Researcher: This site on FabG, an actinomycete 3-oxoacyl-[acyl-carrier-protein] reductase, mixes exposed backbone and hydrophobic side chains with charges of both signs. How can a nanobody cover the greasy parts while satisfying the polar groups around them?

The target is: MSERFAGKIALVNAAAGAGIGAAVVRKLLNHGASVAISDRSATRLNQLATELTAIHGADRVLAQVADAGDENQVNEVFAAVEARFGRLDVLVNSVGLNQLSPFPDTPLDSWNLVLTTSLTAHFLHARAAWPLLLRSSAPAIVNVSSLASESPAPFGEVAYASAKAGVLGLTRALATEGAASGIRVNAVVPGLIWNERLTAGVAAEYVDDYRSKRWFDRDGEPDEVADLILFLASEESGNVNGQAVKVGA

The starting nanobody is: EVQLVESGGGLVQPGRSLTLSCAASGFTFSLSGMGWYRQAPGKQRELVAAIFRKSTDYADSVKGRFTISRDNAKNSIYLQMNSLRPEDTALYYCAKYFPTIDDDGVYKDYIYWGQGTQVTVSS

Predicted structure:
Amino acid sequence: MSERFAGKIALVNAAAGAGIGAAVVRKLLNHGASVAISDRSATRLNQLATELTAIHGADRVLAQVADAGDENQVNEVFAAVEARFGRLDVLVNSVGLNQLSPFPDTPLDSWNLVLTTSLTAHFLHARAAWPLLLRSSAPAIVNVSSLASESPAPFGEVAYASAKAGVLGLTRALATEGAASGIRVNAVVPGLIWNERLTAGVAAEYVDDYRSKRWFDRDGEPDEVADLILFLASEESGNVNGQAVKVGA
Amino acid sequence: EVQLVESGGGLVQPGRSLTLSCAASGFTFSLSGMGWYRQAPGKQRELVAAIFRKSTDYADSVKGRFTISRDNAKNSIYLQMNSLRPEDTALYYCAKYFPTIDDDGVYKDYIYWGQGTQVTVSS
């Protein structure tokens, strides 16, 4: 039904890639939402905003360039959401970064970069969003974790696995504190999700490790993860809180 | 104490071949991403070829002419450069990188660079 998210305002970070964030944005708009989209890439974000505005109208799309790990830039995103829409119903934390390095060789700066982008960014967005979410009649947060949180590949993702496990702890803690205010907080835990750029850049052994953990003989698609995110963001999941739901593994 | 030492550069005529070598130390070589970059005068450094374990990546301008390889026993990477053109004239750098995966795809973050070896292709 195109009215599933009618009147709802959502923010999706890391929205301008070829992955889960963009799929969520497109589905939210197709189901009647207005969206704020953010991404660190001005070029990719402006291209996406132009496309979405042409399809859905400028009144339903707000684009704001931001580094998701920068507190001031994150606060500016939510200031823009407040100025444009005056409210927020849904936060989708799609942002993450995995920098692969053998554990003994991993510099502290790489560890910190991965944690900042993949965990701290979720905290920053949830905290900045909280006052606006309190204005909603049915507020929801959906955090994107990863199968690496419980079953990391042995190919240099110690920081990423740590950060994405931290997202599950953040999800449970926020769900606990937000329940009295009606804020639901859940996570999705994707396995290997097909991205058209993925095939060019990682070792086959990394991909094969994640493929060995899938239930079905196919990789996950961004749209499948996005469908689960929309369910957790919708009132259809009104009594689902503090959960971590695997998809594609 | 990552060290990357390039060798094998020189002056060659167009259409000839040259092999560059990079000896590496100070890290877990067999598990690291390695690459060759080049910088022509007045231009930005550009990717030539990269290797991570068994996966390779090449710039479009060198596909079919250049081959990257690695020898884990010698902690070395090589660049076989065939059918050299004047446009290949540049300072060639060995580099160590981390494959980095985000919501858009995969890219290479280069942390350490060698001093470079000059390749000059001219008549």

Modeller: All structures and binding effects here are computed predictions, not experimental observations. Numbering is sequential along each chain, with no antibody scheme. At the start, the binder's CDR3 pairs its backbone with target Asn98 and Leu100, CDR1 meets target Pro102 and Asp105, and CDR2 lies against target Phe155, Ala203 and Glu205.

Researcher: What does p.Ile101Asn + p.Tyr107Leu do in the binder's CDR3?

Modeller: This variant scores far below the start, which remains the current lead. Binder Ile101 rests against target Leu100, Val202 and Tyr206 and shares a backbone hydrogen bond with target Asn98, while binder Tyr107 only grazes target Arg40 and Leu97. The variant cannot be placed reliably. Putting a polar amide in that hydrophobic patch is the likelier cause, though neither mutation is tested alone.

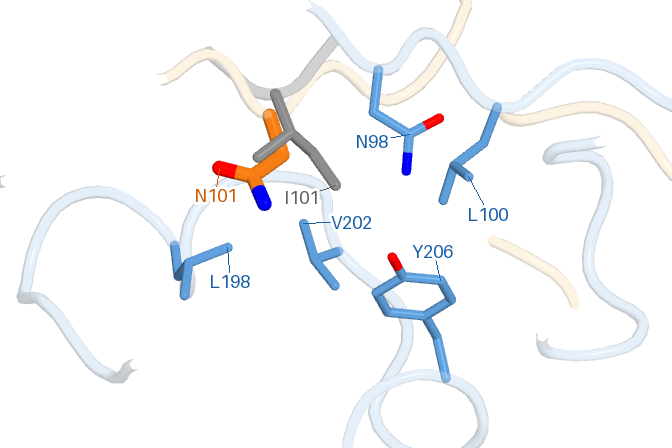
Binder p.Ile101Asn near target Asn98, Leu100, Val202 and Tyr206, with the old side chain gray, the new one orange and target residues blue. Dashes in these pictures mark polar contacts in a single prediction; a bond that most other predictions lack is treated as absent in the text.

Researcher: And p.Arg53Tyr + p.Pro99Leu?

Modeller: The pair scores above the start and becomes the current lead. Binder Leu99 keeps proline's contact and backbone hydrogen bond with target Leu100 and also reaches target Val202. In CDR2, Tyr53 still touches target Phe155 but gives up arginine's contact with Ala203 and salt bridge to Glu205, while binder Ser55 picks up target Ala203 and Ala204. Extra hydrophobic burial may outweigh the lost charge pair.

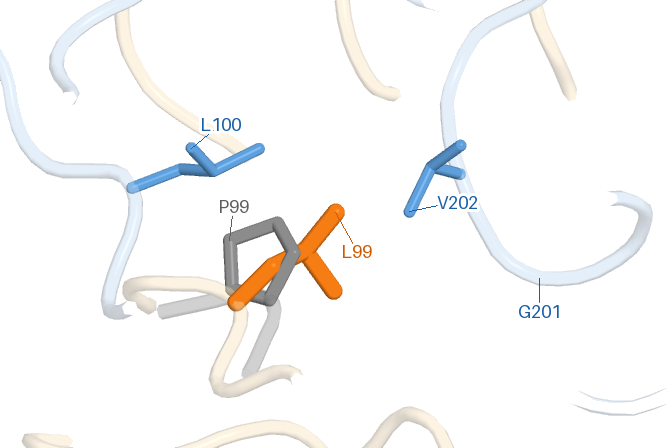
Binder p.Pro99Leu with target Leu100, Gly201 and Val202.

Researcher: How does p.Ser55Phe + p.Asp102Lys fare?

Modeller: It scores far below the current lead. Binder Phe55 lies along target Ala203 to Glu205 but loses serine's hydrogen bond to the Ala204 backbone. Binder Lys102 still touches target Leu97, yet replaces aspartate's salt bridge to target Arg40 with adjacent positive charges. Either change could be costly.

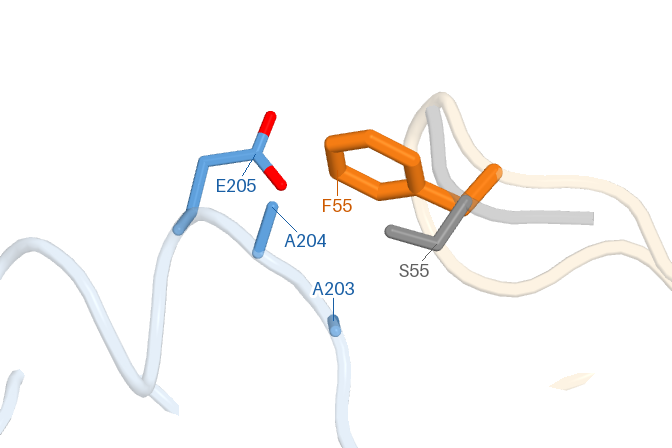
Binder p.Ser55Phe with target Ala203, Ala204 and Glu205.

Researcher: What about p.Tyr110Arg?

Modeller: That scores above the current lead and is carried forward. In CDR3, Tyr110 contacts target Gln99, Asp109 and Ser110, hydrogen bonding to the serine's backbone. Arginine stays against that serine and forms a salt bridge with target Asp109, so charge pairing probably explains the gain. Binder Ser55 also acquires a hydrogen bond to target Glu205.

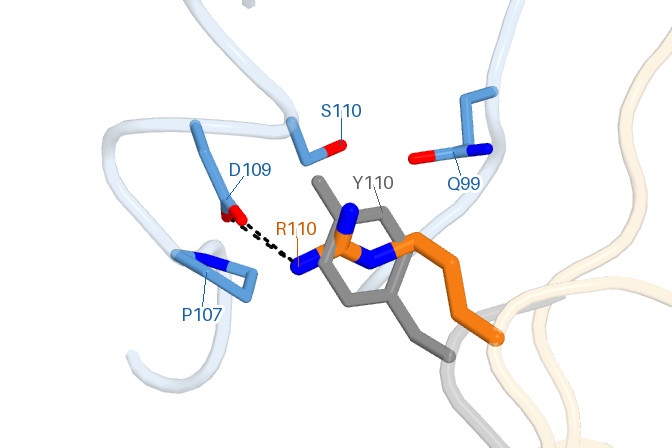
Binder p.Tyr110Arg with target Gln99, Pro107, Asp109 and Ser110.

Researcher: What happens with p.Asp104Ser?

Modeller: It scores about level with the current lead and is not kept. Binder Asp104 in CDR3 leans on target Arg44, whereas serine only brushes target Arg44 and Arg197. That contact seems to contribute little.

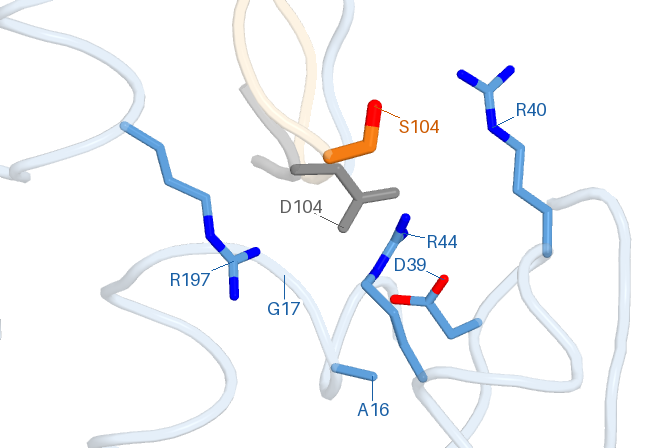
Binder p.Asp104Ser with target Asp39, Arg40, Arg44 and Arg197.

Researcher: And p.Asp109Glu + p.Arg110Tyr?

Modeller: Together they score below the current lead. Binder Glu109 preserves aspartate's hydrogen bond to target Gln99, but the restored Tyr110 finds no lasting contact, and the salt bridge to target Asp109 goes. That loss fits the earlier comparison of arginine with tyrosine, although the longer glutamate may contribute.

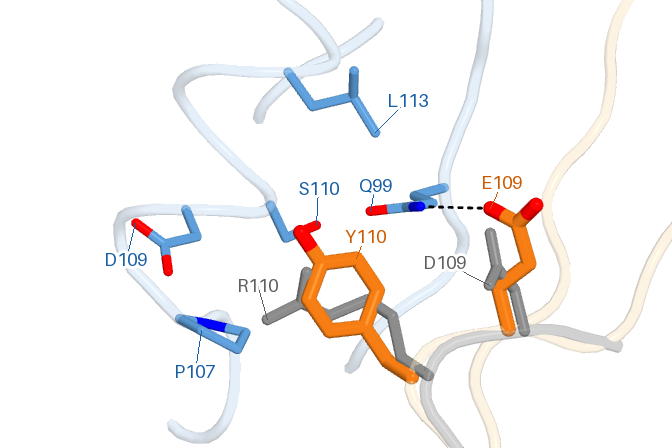
Binder p.Asp109Glu + p.Arg110Tyr with target Gln99, Asp109 and Ser110.

Researcher: Where does p.Asp109Arg land?

Modeller: Below the current lead. Binder Asp109 hydrogen bonds to target Gln99, and arginine hardly reaches that residue. Neighbouring binder Arg110 also shifts from target Ser110 to Pro107. A short hydrogen bond acceptor appears to suit the glutamine's amide better than a long cation does.

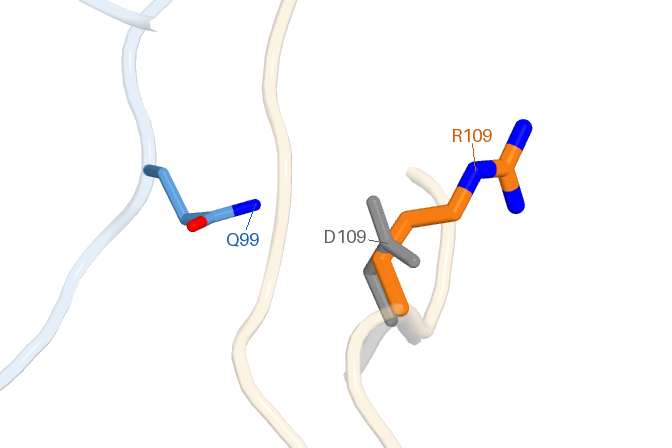
Binder p.Asp109Arg with target Gln99.

Researcher: What does p.Asp104Asn do?

Modeller: The variant roughly ties with the current lead, so aspartate stays. Binder Asn104 keeps the contact with target Arg44 and adds a hydrogen bond to it. Taken with the serine variant, this suggests that negative charge is dispensable here.

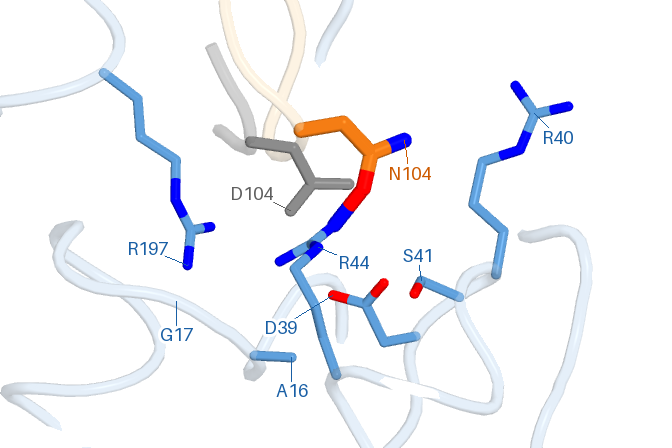
Binder p.Asp104Asn with target Asp39, Arg40, Arg44 and Arg197.

Researcher: How about p.Ser55His + p.Asp109His?

Modeller: This combination scores below the current lead. Binder His55 still touches target Ala203 but lacks serine's hydrogen bonds to target Ala204 and Glu205. Binder His109 sits against target Gln99 without aspartate's hydrogen bond. Both rings seem to offer plain contact where polar pairing is preferred, and their effects cannot be separated.

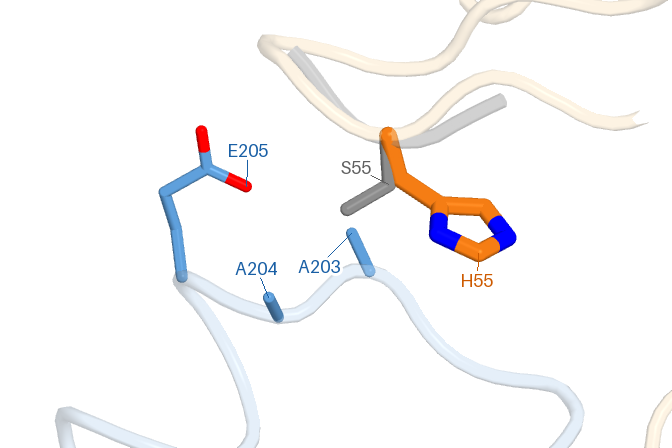
Binder p.Ser55His with target Ala203, Ala204 and Glu205.

Researcher: And p.Tyr112Phe?

Modeller: It scores on a par with the current lead, which stands. Binder Tyr112, at the end of CDR3, only skims target Pro107, and phenylalanine makes no persistent contact. The hydroxyl apparently does little at the interface.

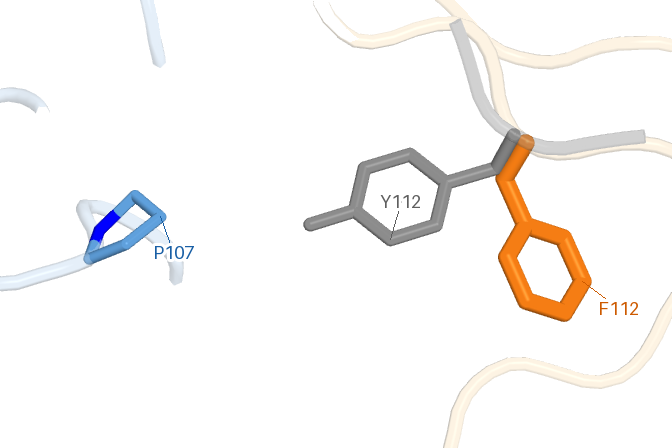
Binder p.Tyr112Phe with target Pro107.

Researcher: What comes of p.Asp102Pro?

Modeller: Proline scores below the current lead. Binder Asp102 forms a salt bridge with target Arg40 and rests on target Leu97, whereas proline makes only glancing contact with target Gly96 and Leu97. Binder Ile101 also loses touch with target Tyr206. The missing charge pair is a plausible cause, and proline's rigidity may disturb the loop too.

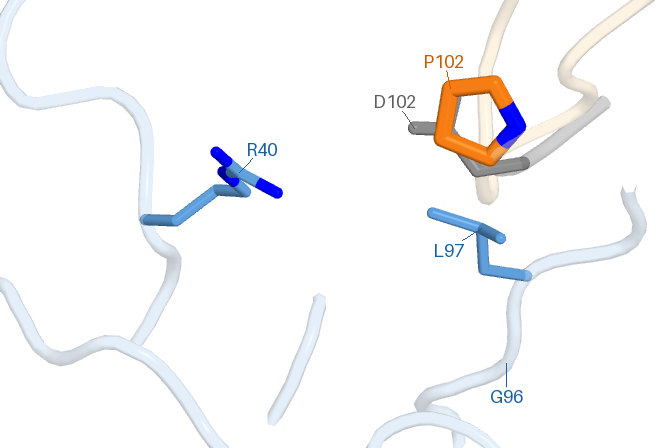
Binder p.Asp102Pro with target Arg40, Gly96 and Leu97.

Researcher: In CDR2, what about p.Phe52Met?

Modeller: The two score about the same, and phenylalanine is retained. Binder Phe52 touches target Phe155 and Ala203, while methionine keeps only the alanine contact, and binder Ile101 leaves target Tyr206. The contacts do not explain why these losses are tolerated.

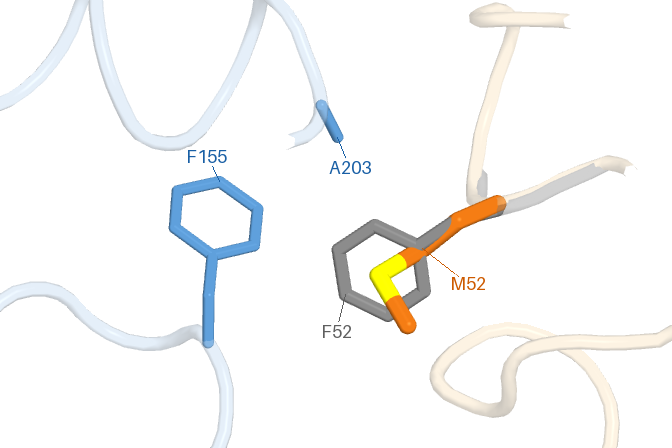
Binder p.Phe52Met with target Phe155 and Ala203.

Researcher: How does p.Asp103Glu + p.Asp109Leu compare?

Modeller: It falls far below the current lead, with no dependable binding geometry. In the lead, binder Asp103 touches target Ala14 and binder Asp109 hydrogen bonds to target Gln99. Leucine's side chain cannot make that bond, and glutamate may be too long for its space, but the blame cannot be assigned.

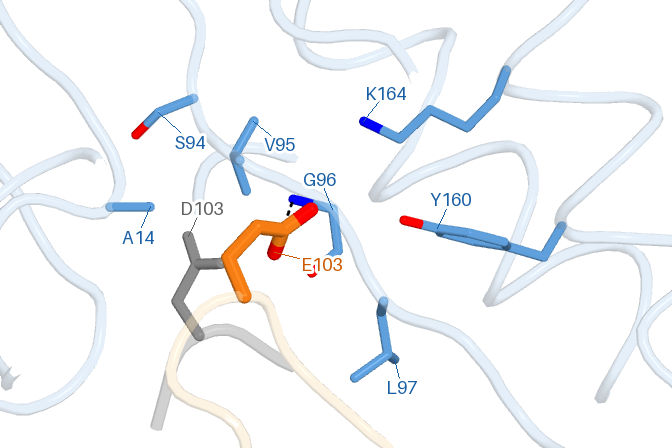
Binder p.Asp103Glu with target Ala14, Gly96, Tyr160 and Lys164.

Researcher: And p.Arg110Gln?

Modeller: Glutamine scores below the current lead. Binder Arg110 pairs with target Asp109 and lies against target Ser110, while the neutral amide merely brushes target Gln99, Pro107 and Ser110. Polarity alone seems a poor substitute for positive charge.

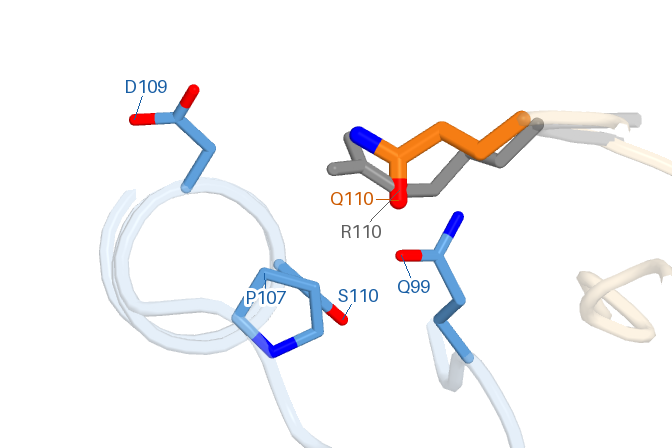
Binder p.Arg110Gln with target Gln99, Pro107, Asp109 and Ser110.

Researcher: What happens with p.Leu31Glu + p.Phe98Ile?

Modeller: This variant scores above the current lead and replaces it. In CDR1, Glu31 touches target Pro102 just as leucine does. In CDR3, Ile98 keeps phenylalanine's contacts with target Gln99 and Ser101 and trades Pro107 for Leu100. Binder Phe52 also gains target Leu100, and binder Thr100 settles against target Gln99. The smaller, branched side chain may let the loops seat more closely, but the glutamate could share the credit.

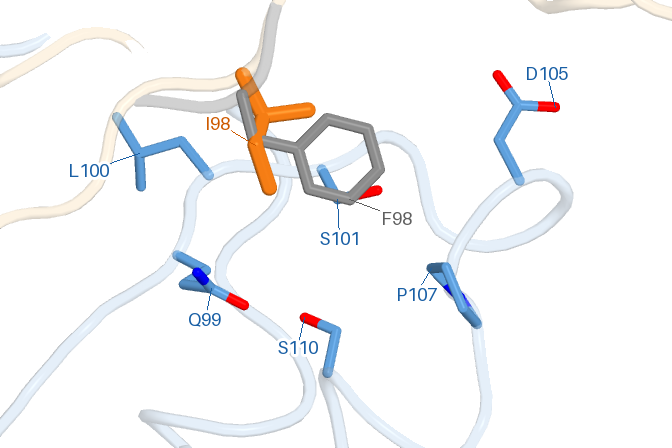
Binder p.Phe98Ile with target Gln99, Leu100, Ser101 and Pro107.

Researcher: What does the reversion p.Tyr53Arg do?

Modeller: It scores above the current lead and is kept. Binder Tyr53 by now contacts target Phe155, Ala203 and Glu205. Arginine stays on Phe155 and hydrogen bonds to the backbone of target Pro154, which may account for the gain; its original salt bridge does not return. Nearby, binder Phe52 and Ser55 gain contact with target Phe155 and Val202, respectively. This hints that p.Pro99Leu drives the earlier paired improvement, though the background has since changed.

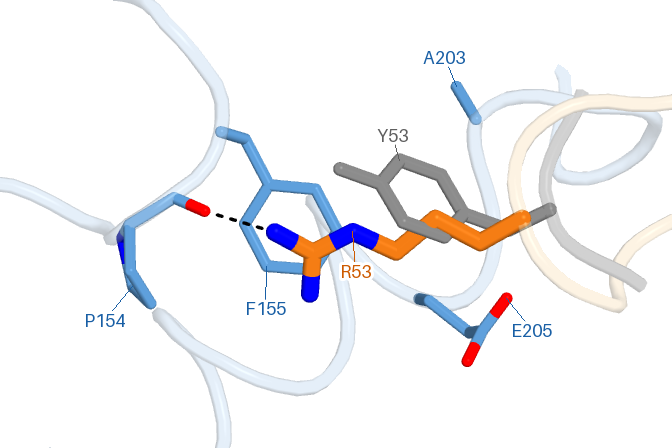
Binder p.Tyr53Arg with target Pro154, Phe155, Ala203 and Glu205.

Researcher: And p.Gly33Ala + p.Arg110Tyr?

Modeller: That pair scores below the current lead. Neither glycine nor alanine at binder position 33 in CDR1 holds a target contact. Binder Tyr110 fits against target Pro107, Asp109 and Ser110, hydrogen bonding to the aspartate and the serine's backbone, but arginine's salt bridge and its hydrogen bond to target Gln99 are gone. Charge again seems to matter, although an indirect effect of alanine is possible.

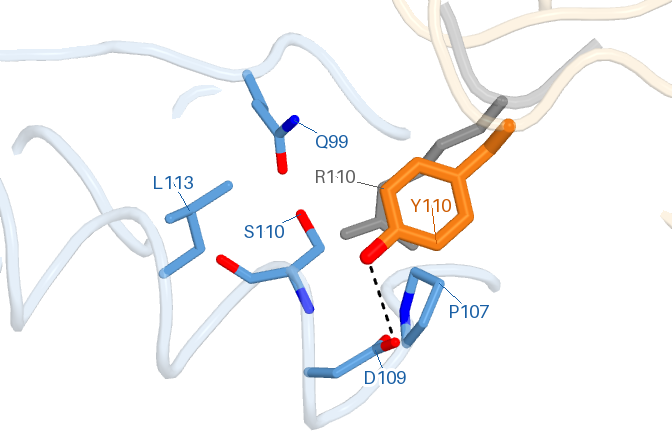
Binder p.Arg110Tyr with target Gln99, Pro107, Asp109 and Ser110.

Researcher: Which design is best overall?

Modeller: The one carrying p.Leu31Glu + p.Phe98Ile + p.Pro99Leu + p.Tyr110Arg, with the original Arg53 restored. It scores far above the start, and its interface is predicted with confidence.

Its sequence is: EVQLVESGGGLVQPGRSLTLSCAASGFTFSESGMGWYRQAPGKQRELVAAIFRKSTDYADSVKGRFTISRDNAKNSIYLQMNSLRPEDTALYYCAKYILTIDDDGVYKDRIYWGQGTQVTVSS

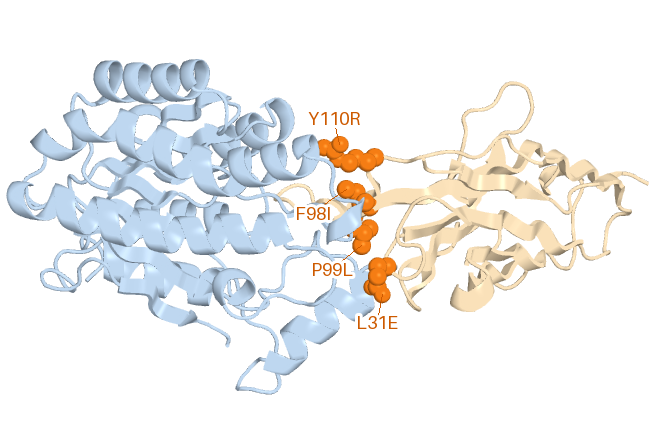
The final complex, with the target pale blue, the binder pale orange and the side chains that differ from the start as orange spheres.

Researcher: So what does this target want from a binder?

Modeller: The predictions favor a CDR3 that pairs its backbone with target Asn98 and Leu100, with aliphatic side chains at binder positions 99 and 101 covering target Leu100, Val202 and Tyr206. Binder Ile98 fits alongside, though the evidence for all three comes from paired mutations.

Around that core, they favor matched polar groups: an acid at binder 102 for target Arg40, a hydrogen bond acceptor such as aspartate at binder 109 for target Gln99, and arginine at binder 110 for target Asp109. In CDR2, they prefer Arg53 against target Pro154 and Phe155, and probably a small hydrogen bonding residue at 55. Binder positions 52, 104 and 112 tolerate the substitutions tried.

Expected binding suffers with proline at binder 102, arginine at 109, or a neutral residue at 110. The paired variants also caution against a polar side chain at binder 101, a bulky ring at 55, and a positive charge facing target Arg40.